# Tuning a minibinder against the CRISPR-associated protein Csm2

The target is the type III-A CRISPR-associated protein Csm2 from Nostocales, or possibly one domain of it: MNKQDDGQNLQSKPVPKKIITSQASFEPQINENISTRMVKKIDKLSALKEYKTRDLVEDSEELGRELSKKLKTTQIRKFLDAVNRLKAQLADKGFTEEIKSELILLRPKLAYAAARQPGSMDSLQQVLEAAIKKVEDDPDNFKRFVQLIESIIAYHKASGGREQ

The starting binder has 81 residues: NISEERREELEEAIEELEEQIEKYEKAMNFMEEALEEVKKEDPNGNPRIQAEMKELEEDFEELVEFKKEYEEAVEKIEEKL

In silico complex, binder last:
């Protein structure tokens, strides 16, 4: 039984860096990342409008700061533009079926972005997915969702999330 | 002996590719569910919604192609093991 190992090259394309296996032995006080904490908080809400404004702003600042390290502004602007269009529609026509359909479609757009930008969009996708589930059929929940995504993007930009 | 270090490198590459394949599959499943839900919620065929659904269908087909490319890369690496 000869091992026929021709040593053929594999694809010489760049590959992602591997992950270190270190366990957090000295971090019992360093808890979950901000996206996980926000998802848990949002999941416990009976309605998104119950997301307290102080918490929303503080959480969004922390998440935006984390996102600025990995995510370019151009990746986020597409979603801000979509949300701004829906804000205008809400103000003009109320909480229409078009807004509800657009929210449903926002979810797969976020999932696509996360799949194409692994490690950078995941946190944003997880938080916004949890929030969209809590909008349901209530325009006040939708307004809070708009506040949430606006705050996250504002702090991302303020933390140096430039197009580079 | 020489192949031990290279085998480990190839196995790590496979693991990374398979993780990405899983992400593509999850996104594709999410897209199919959302598109199906919107068809039920948009009985009048709103032109803006229909245009966005078409864009998502194109994104879905793009993920199918990327997933296929990753699967082929895994197969090629496995042939060297």
């Amino acid at each position: 039984m000869n091992k026929q190992d021709d040593g053929q090259n594999l694809q010489s394309k760049p590959v992602p860096k591997k992950i270190i296996t270190s366990q957090a032995s000295f971090e019992p006080q360093i808890n979950e990342n901000i996206s996980t904490r926000m998802v848990k908080k949002i999941d416990k809400l009976s309605a998104l409008k119950e997301y307290k404004t102080r918490d929303l702003v503080e959480d969004s600042e922390e998440l935006g700061r984390e996102l600025s390290k990995k995510l370019k502004t151009t990746q986020i602007r597409k979603f801000l533009d979509a949300v701004n269009r829906l804000k205008a529609q809400l103000a003009d026509k109320g909480f229409t079926e078009e807004i509800k359909s657009e929210l449903i479609l926002l979810r797969p757009k976020l999932a696509y972005a996360a799949a194409r930008q692994p490690g950078s969009m995941d946190s944003l996708q997880q938080v916004l997915e949890a929030a969209i589930k809590k909008v349901e059929d209530d325009p006040d929940n939708f307004k809070r969702f708009v506040q949430l995504i606006e705050s996250i993007i504002a702090y991302h930009k303020a933390s140096g999330g430039r197009e580079q | 002996n020489i192949s031990e270090e290279r085998r480990e490198e190839l196995e790590e590459a496979i693991e990374e590719l398979e993780e990405q394949i899983e992400k593509y599959e999850k996104a594709m499943n999410f897209m199919e569910e959302a598109l199906e839900e919107v068809k039920k919620e948009d009985p009048n065929g709103n032109p803006r919604i229909q245009a966005e659904m078409k864009e998502l269908e194109e994104d879905f087909e793009e993920l199918v192609e990327f997933k296929k490319e990753y699967e082929e890369a895994v197969e090629k690496i496995e042939e060297k093991l």

The site is mostly helical. Target residues I104, L105, P108, A111, Y112 and A115 form a largely nonpolar strip, bordered by charged R85, E98, E102, K109 and R116. The binder lays two helices along it, joined by a loop. All structures and outcomes here are a model's predictions, plausible but untested by experiment.

Step 1. Binder E62 hydrogen-bonds to target Y112. What happens when E62D shortens it? Result: computed binding stays about level. Aspartate makes the same bond, so either length seems to reach.

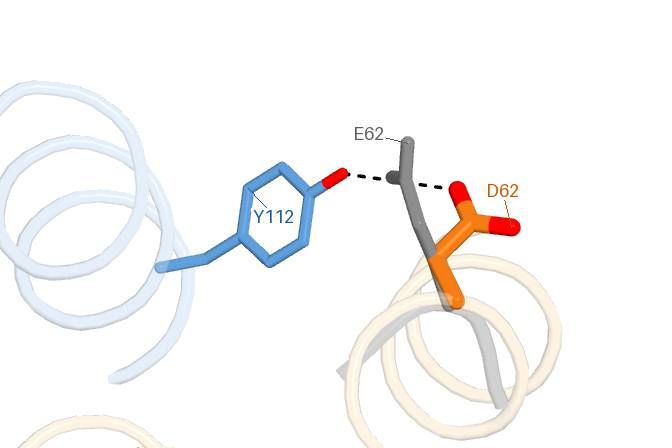
E62D beside target Y112, with the old binder laid onto the new pose (old side chain gray, new orange, target blue). Here and below, any dashes link polar atoms that lie close in one sampled model; the text goes by what most predictions agree on, which may be fewer bonds.

Step 2. K76, on the binder's second helix, has no lasting contact with the target. Does K76S matter? Result: computed binding hardly moves. Serine finds no partner either, and the starting design remains the parent sequence.

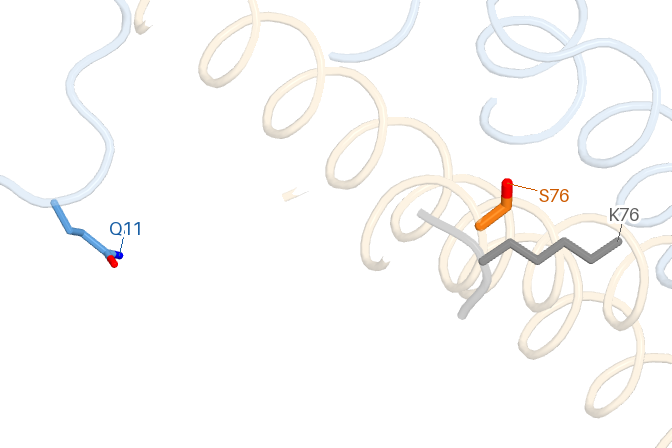
K76S, shown with target Q11.

Step 3. What about L10F, L63N, A73V and K76R together? Only L63 touches the target, resting against Y112. Result: computed binding goes down. N63 still meets the ring, and binder V38 adds a contact with target S101. A polar amide may suit an aromatic neighbor less well than leucine, though the other changes could contribute.

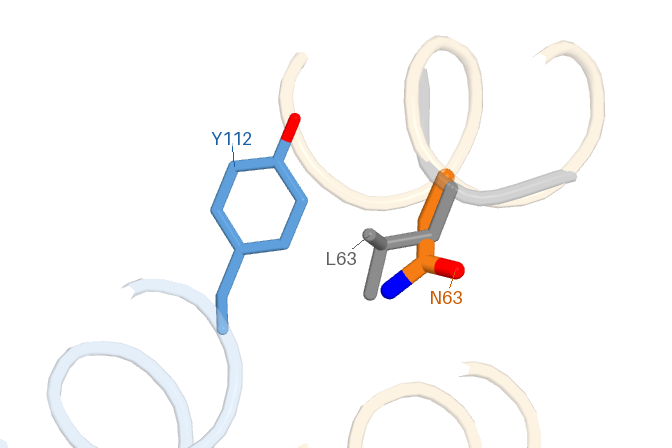
L63N beside target Y112, with the old binder laid onto the new pose.

Step 4. Binder A34 sits against target P108, E62 bonds to target Y112, and F66 leans on target R116, while R6 has no regular partner. How do R6L, A34F, E62Y and F66Y fare? Result: computed binding goes down sharply. The model cannot place the binder reliably, so the new contacts are unknown. Crowding by a ring at position 34 is one possible cause.

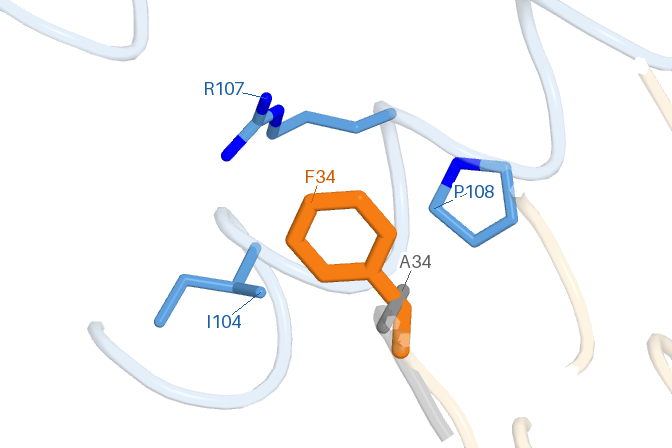
A34F with target I104, R107 and P108.

Step 5. Binder R48 forms a salt bridge with target E98 but lies near the target's positive R85. E62 bonds to target Y112, and L10 and E16 make no stable contact. What do L10Q, E16F, R48Q and E62Q do? Result: computed binding drops. Q62 keeps its bond, but Q48 only grazes target E102. Binder Q20 and M53 also lose hold of target A115 and L105, respectively. These losses may outweigh any relief from repulsion.

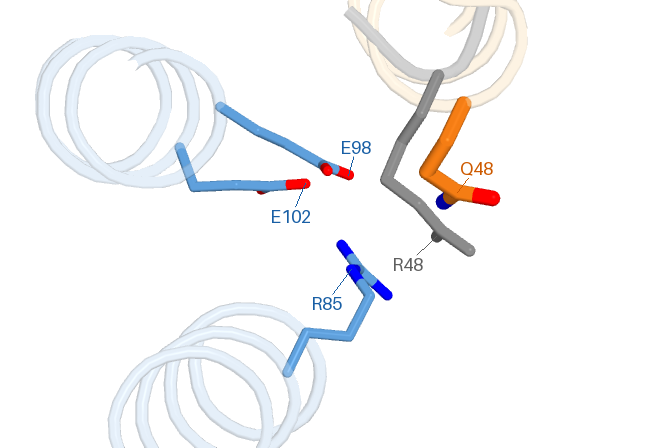
R48Q with target R85, E98 and E102.

Step 6. Binder E37 lies against target I104 and F66 against target R116, while E12 and E16 are off the interface. What follows from E12N, E16S, E37W and F66W? Result: computed binding goes down. Both tryptophans keep the old partners, and W37 also reaches target K100, so the contacts do not explain the decline.

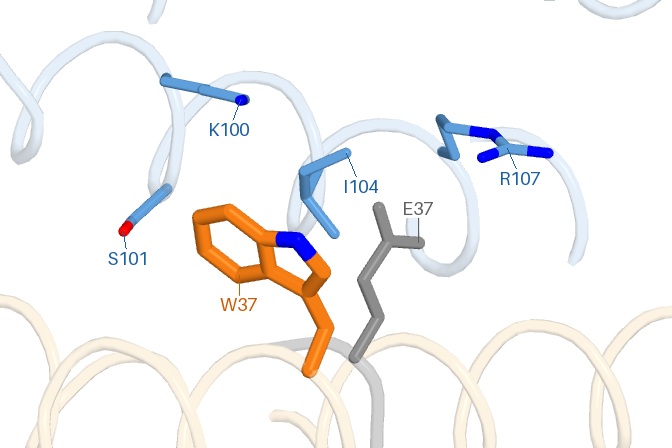
E37W with target K100, S101, I104 and R107.

Step 7. How does the binder take M31W, A34D, E52K and D59V? Between them, M31, A34 and D59 cover target P108 and Y112, while E52 forms salt bridges with target R85 and K109. Result: computed binding falls steeply. No dependable pose emerges. Lysine facing two positive residues is a likely problem, as is aspartate against nonpolar proline, but neither is tested alone.

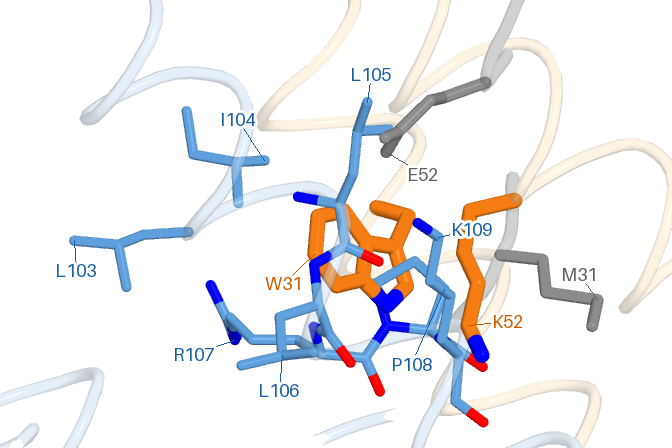
E52K and M31W laid onto the earlier design's pose, with target residues L103 through K109.

Step 8. Binder L63 rests on target Y112. Does its isomer, through L63I, behave differently? Result: computed binding is essentially unchanged. Isoleucine keeps the contact, suggesting that either nonpolar shape serves. Binder Y24 picks up target R116, and A34 target I104, without evident benefit. Leucine stays.

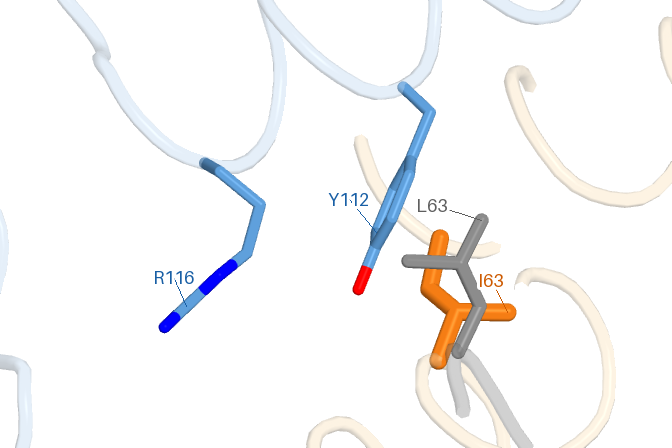
L63I with target Y112 and R116.

Step 9. Binder Q20 bonds to the backbone of target A115, I49 nestles among target E98, S101, E102 and L105, and E52 pairs with target R85 and K109. I77 is off the interface. What comes of Q20L, I49L, E52R and I77F? Result: computed binding goes far down. The binder shifts, with L20 meeting target P118 and L49 keeping only target S101 and E102. R52 lies against target L105 and R85, and repulsion from the latter plausibly contributes. New salt bridges elsewhere do not make up the loss.

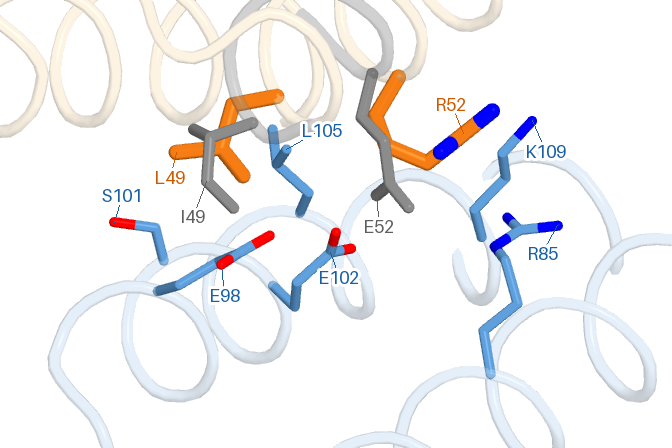
I49L and E52R with target R85, E98, S101, E102, L105 and K109.

Step 10. What is the effect of E12K, E16L, D59A and K76D? Of the old residues, only D59 consistently touches the target, at Y112. Result: computed binding holds steady, and the parent sequence is kept. Alanine still reaches the ring, and binder K23 gains a contact with target A115. The acid at position 59 appears dispensable.

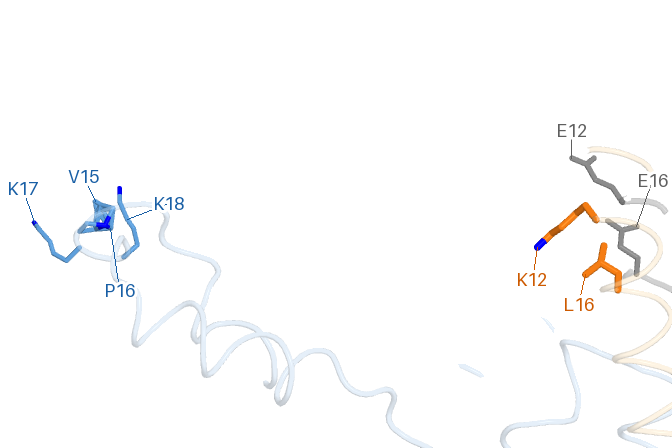
E16L and E12K with target V15, P16, K17 and K18.

Step 11. What if D59, next to target Y112, changes alone through D59Q? Result: computed binding goes up, and this becomes the parent sequence. Glutamine touches the same tyrosine. Its longer, neutral side chain may fit the ring better, since removing the charge with alanine, alongside other changes, brings no gain.

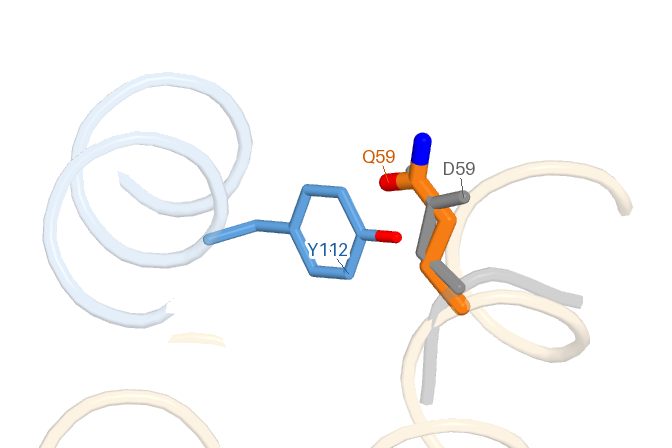
D59Q beside target Y112.

Step 12. Binder K23 now brushes the target around A115 and D122, F30 touches target A111 and E129, and E41 sits near the target's negative E97. E16 has no regular partner. How do E16F, K23Q, F30L and E41M fare? Result: computed binding rises, and all four are carried forward. Q23 settles on target A115, L30 on target P108, and M41 on target K100 and I104. F16 stays free, and binder Q20 loses its backbone bond. Trading repulsion for nonpolar contact at position 41 may help, but no single change can be credited.

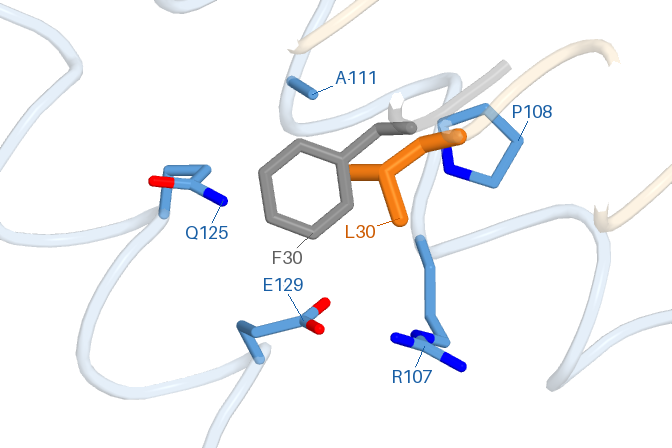
F30L with target R107, P108, A111, Q125 and E129.

Step 13. In this parent sequence, E62 both bonds to target Y112 and forms a salt bridge with target R116. What does E62D do here? Result: computed binding stays much the same, so E62 remains. Aspartate keeps the hydrogen bond and loses the salt bridge, which suggests the bridge adds little.

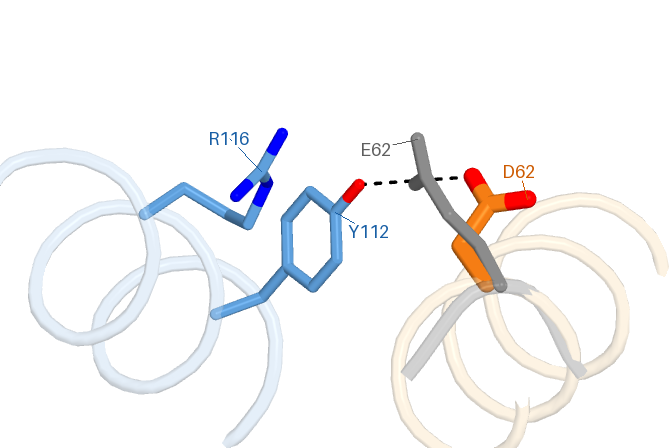
E62D with target Y112 and R116.

Step 14. Binder M31, A34 and V38 together cover target S101, I104, L105, P108 and Y112, and F66 leans on target R116. What about M31S, A34V, V38R and F66Y? Result: computed binding goes down. V34 keeps its neighbors, and R38 and Y66 hydrogen-bond to target S101 and R116, respectively. However, S31 scarcely reaches target P108, and binder E37 and M41 come away from target I104. The new bonds probably cannot repay the lost packing.

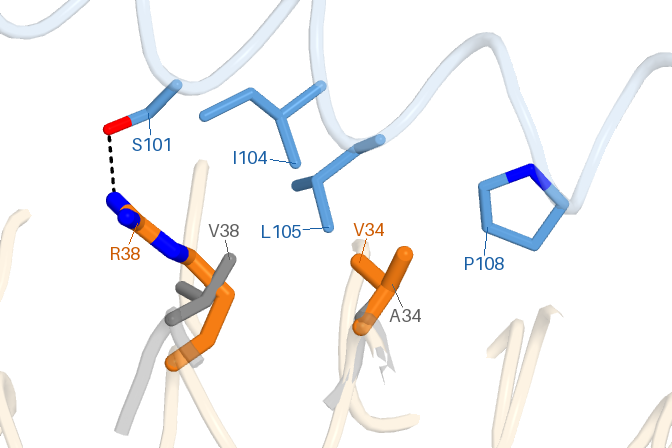
V38R and A34V with target S101, I104, L105 and P108, the old binder laid onto the new pose.

Step 15. Binder A27 touches target A111, and A34 touches target I104 and P108. R6 and loop residue P43 make no lasting contact. What happens with R6Q, A27T, A34S and P43M? Result: computed binding goes up, and all four join the parent sequence. T27 adds target Y112, M43 reaches target S101, and Q6 stays free. S34 keeps alanine's contacts and hydrogen-bonds to the backbone of target I104. Serine may be small enough to add a bond without crowding, though the gain belongs to the set.

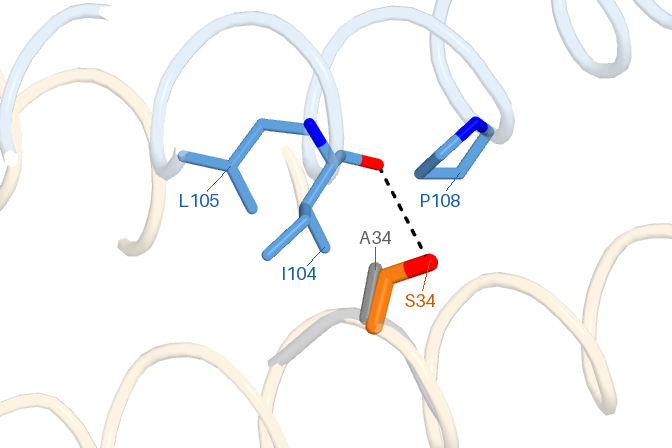
A34S with target I104, L105 and P108.

Step 16. Binder Q23 rests on target A115, S34 and E62 bond to target I104 and Y112, and E52 pairs with target R85 and K109. Where do Q23S, S34G, E52Q and E62F lead? Result: computed binding declines. S23 loses contact, while G34 and F62 only skim the target. Q52 trades its salt bridges for hydrogen bonds to target E102 and K109. Binder E33 gains a salt bridge with target R107, but the combined losses likely weigh more.

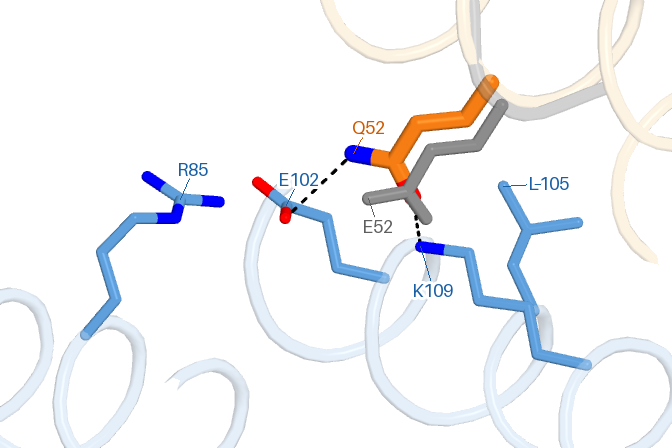
E52Q with target R85, E102, L105 and K109, the old binder laid onto the new pose.

The best design comes from step 15 and carries R6Q, E16F, K23Q, A27T, F30L, A34S, E41M, P43M and D59Q. Its computed binding is far above the start's, and its interface is confidently predicted: NISEEQREELEEAIEFLEEQIEQYEKTMNLMEESLEEVKKMDMNGNPRIQAEMKELEEQFEELVEFKKEYEEAVEKIEEKL

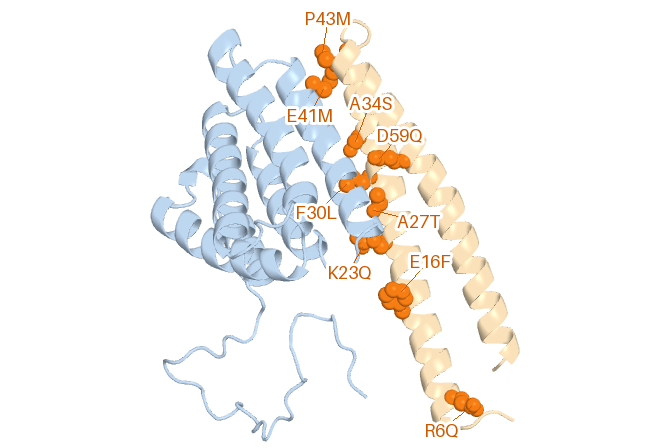
The final complex, with the target pale blue, the binder pale orange and side chains that differ from the start as orange spheres.

What does Csm2 want from a binder? The predictions favor medium-sized nonpolar side chains over the target strip from I104 to Y112, supplied by binder L30, M31, V38, M41, M53, L56 and L63, with M43 and I49 extending the cover to target S101. Small residues suit binder positions 27 and 34, where threonine packs and serine can bond to the target backbone.

Around target Y112, they favor glutamine at binder position 59, the only gain traced to a single change, along with a hydrogen-bonding glutamate or aspartate at 62 and leucine or isoleucine at 63. An acid at binder position 52 complements target R85 and K109.

The evidence on what to avoid comes from grouped changes and is less certain. It argues against a positive charge at binder position 52, bulk or charge at 34, and polar replacements at 31, 38 and 63.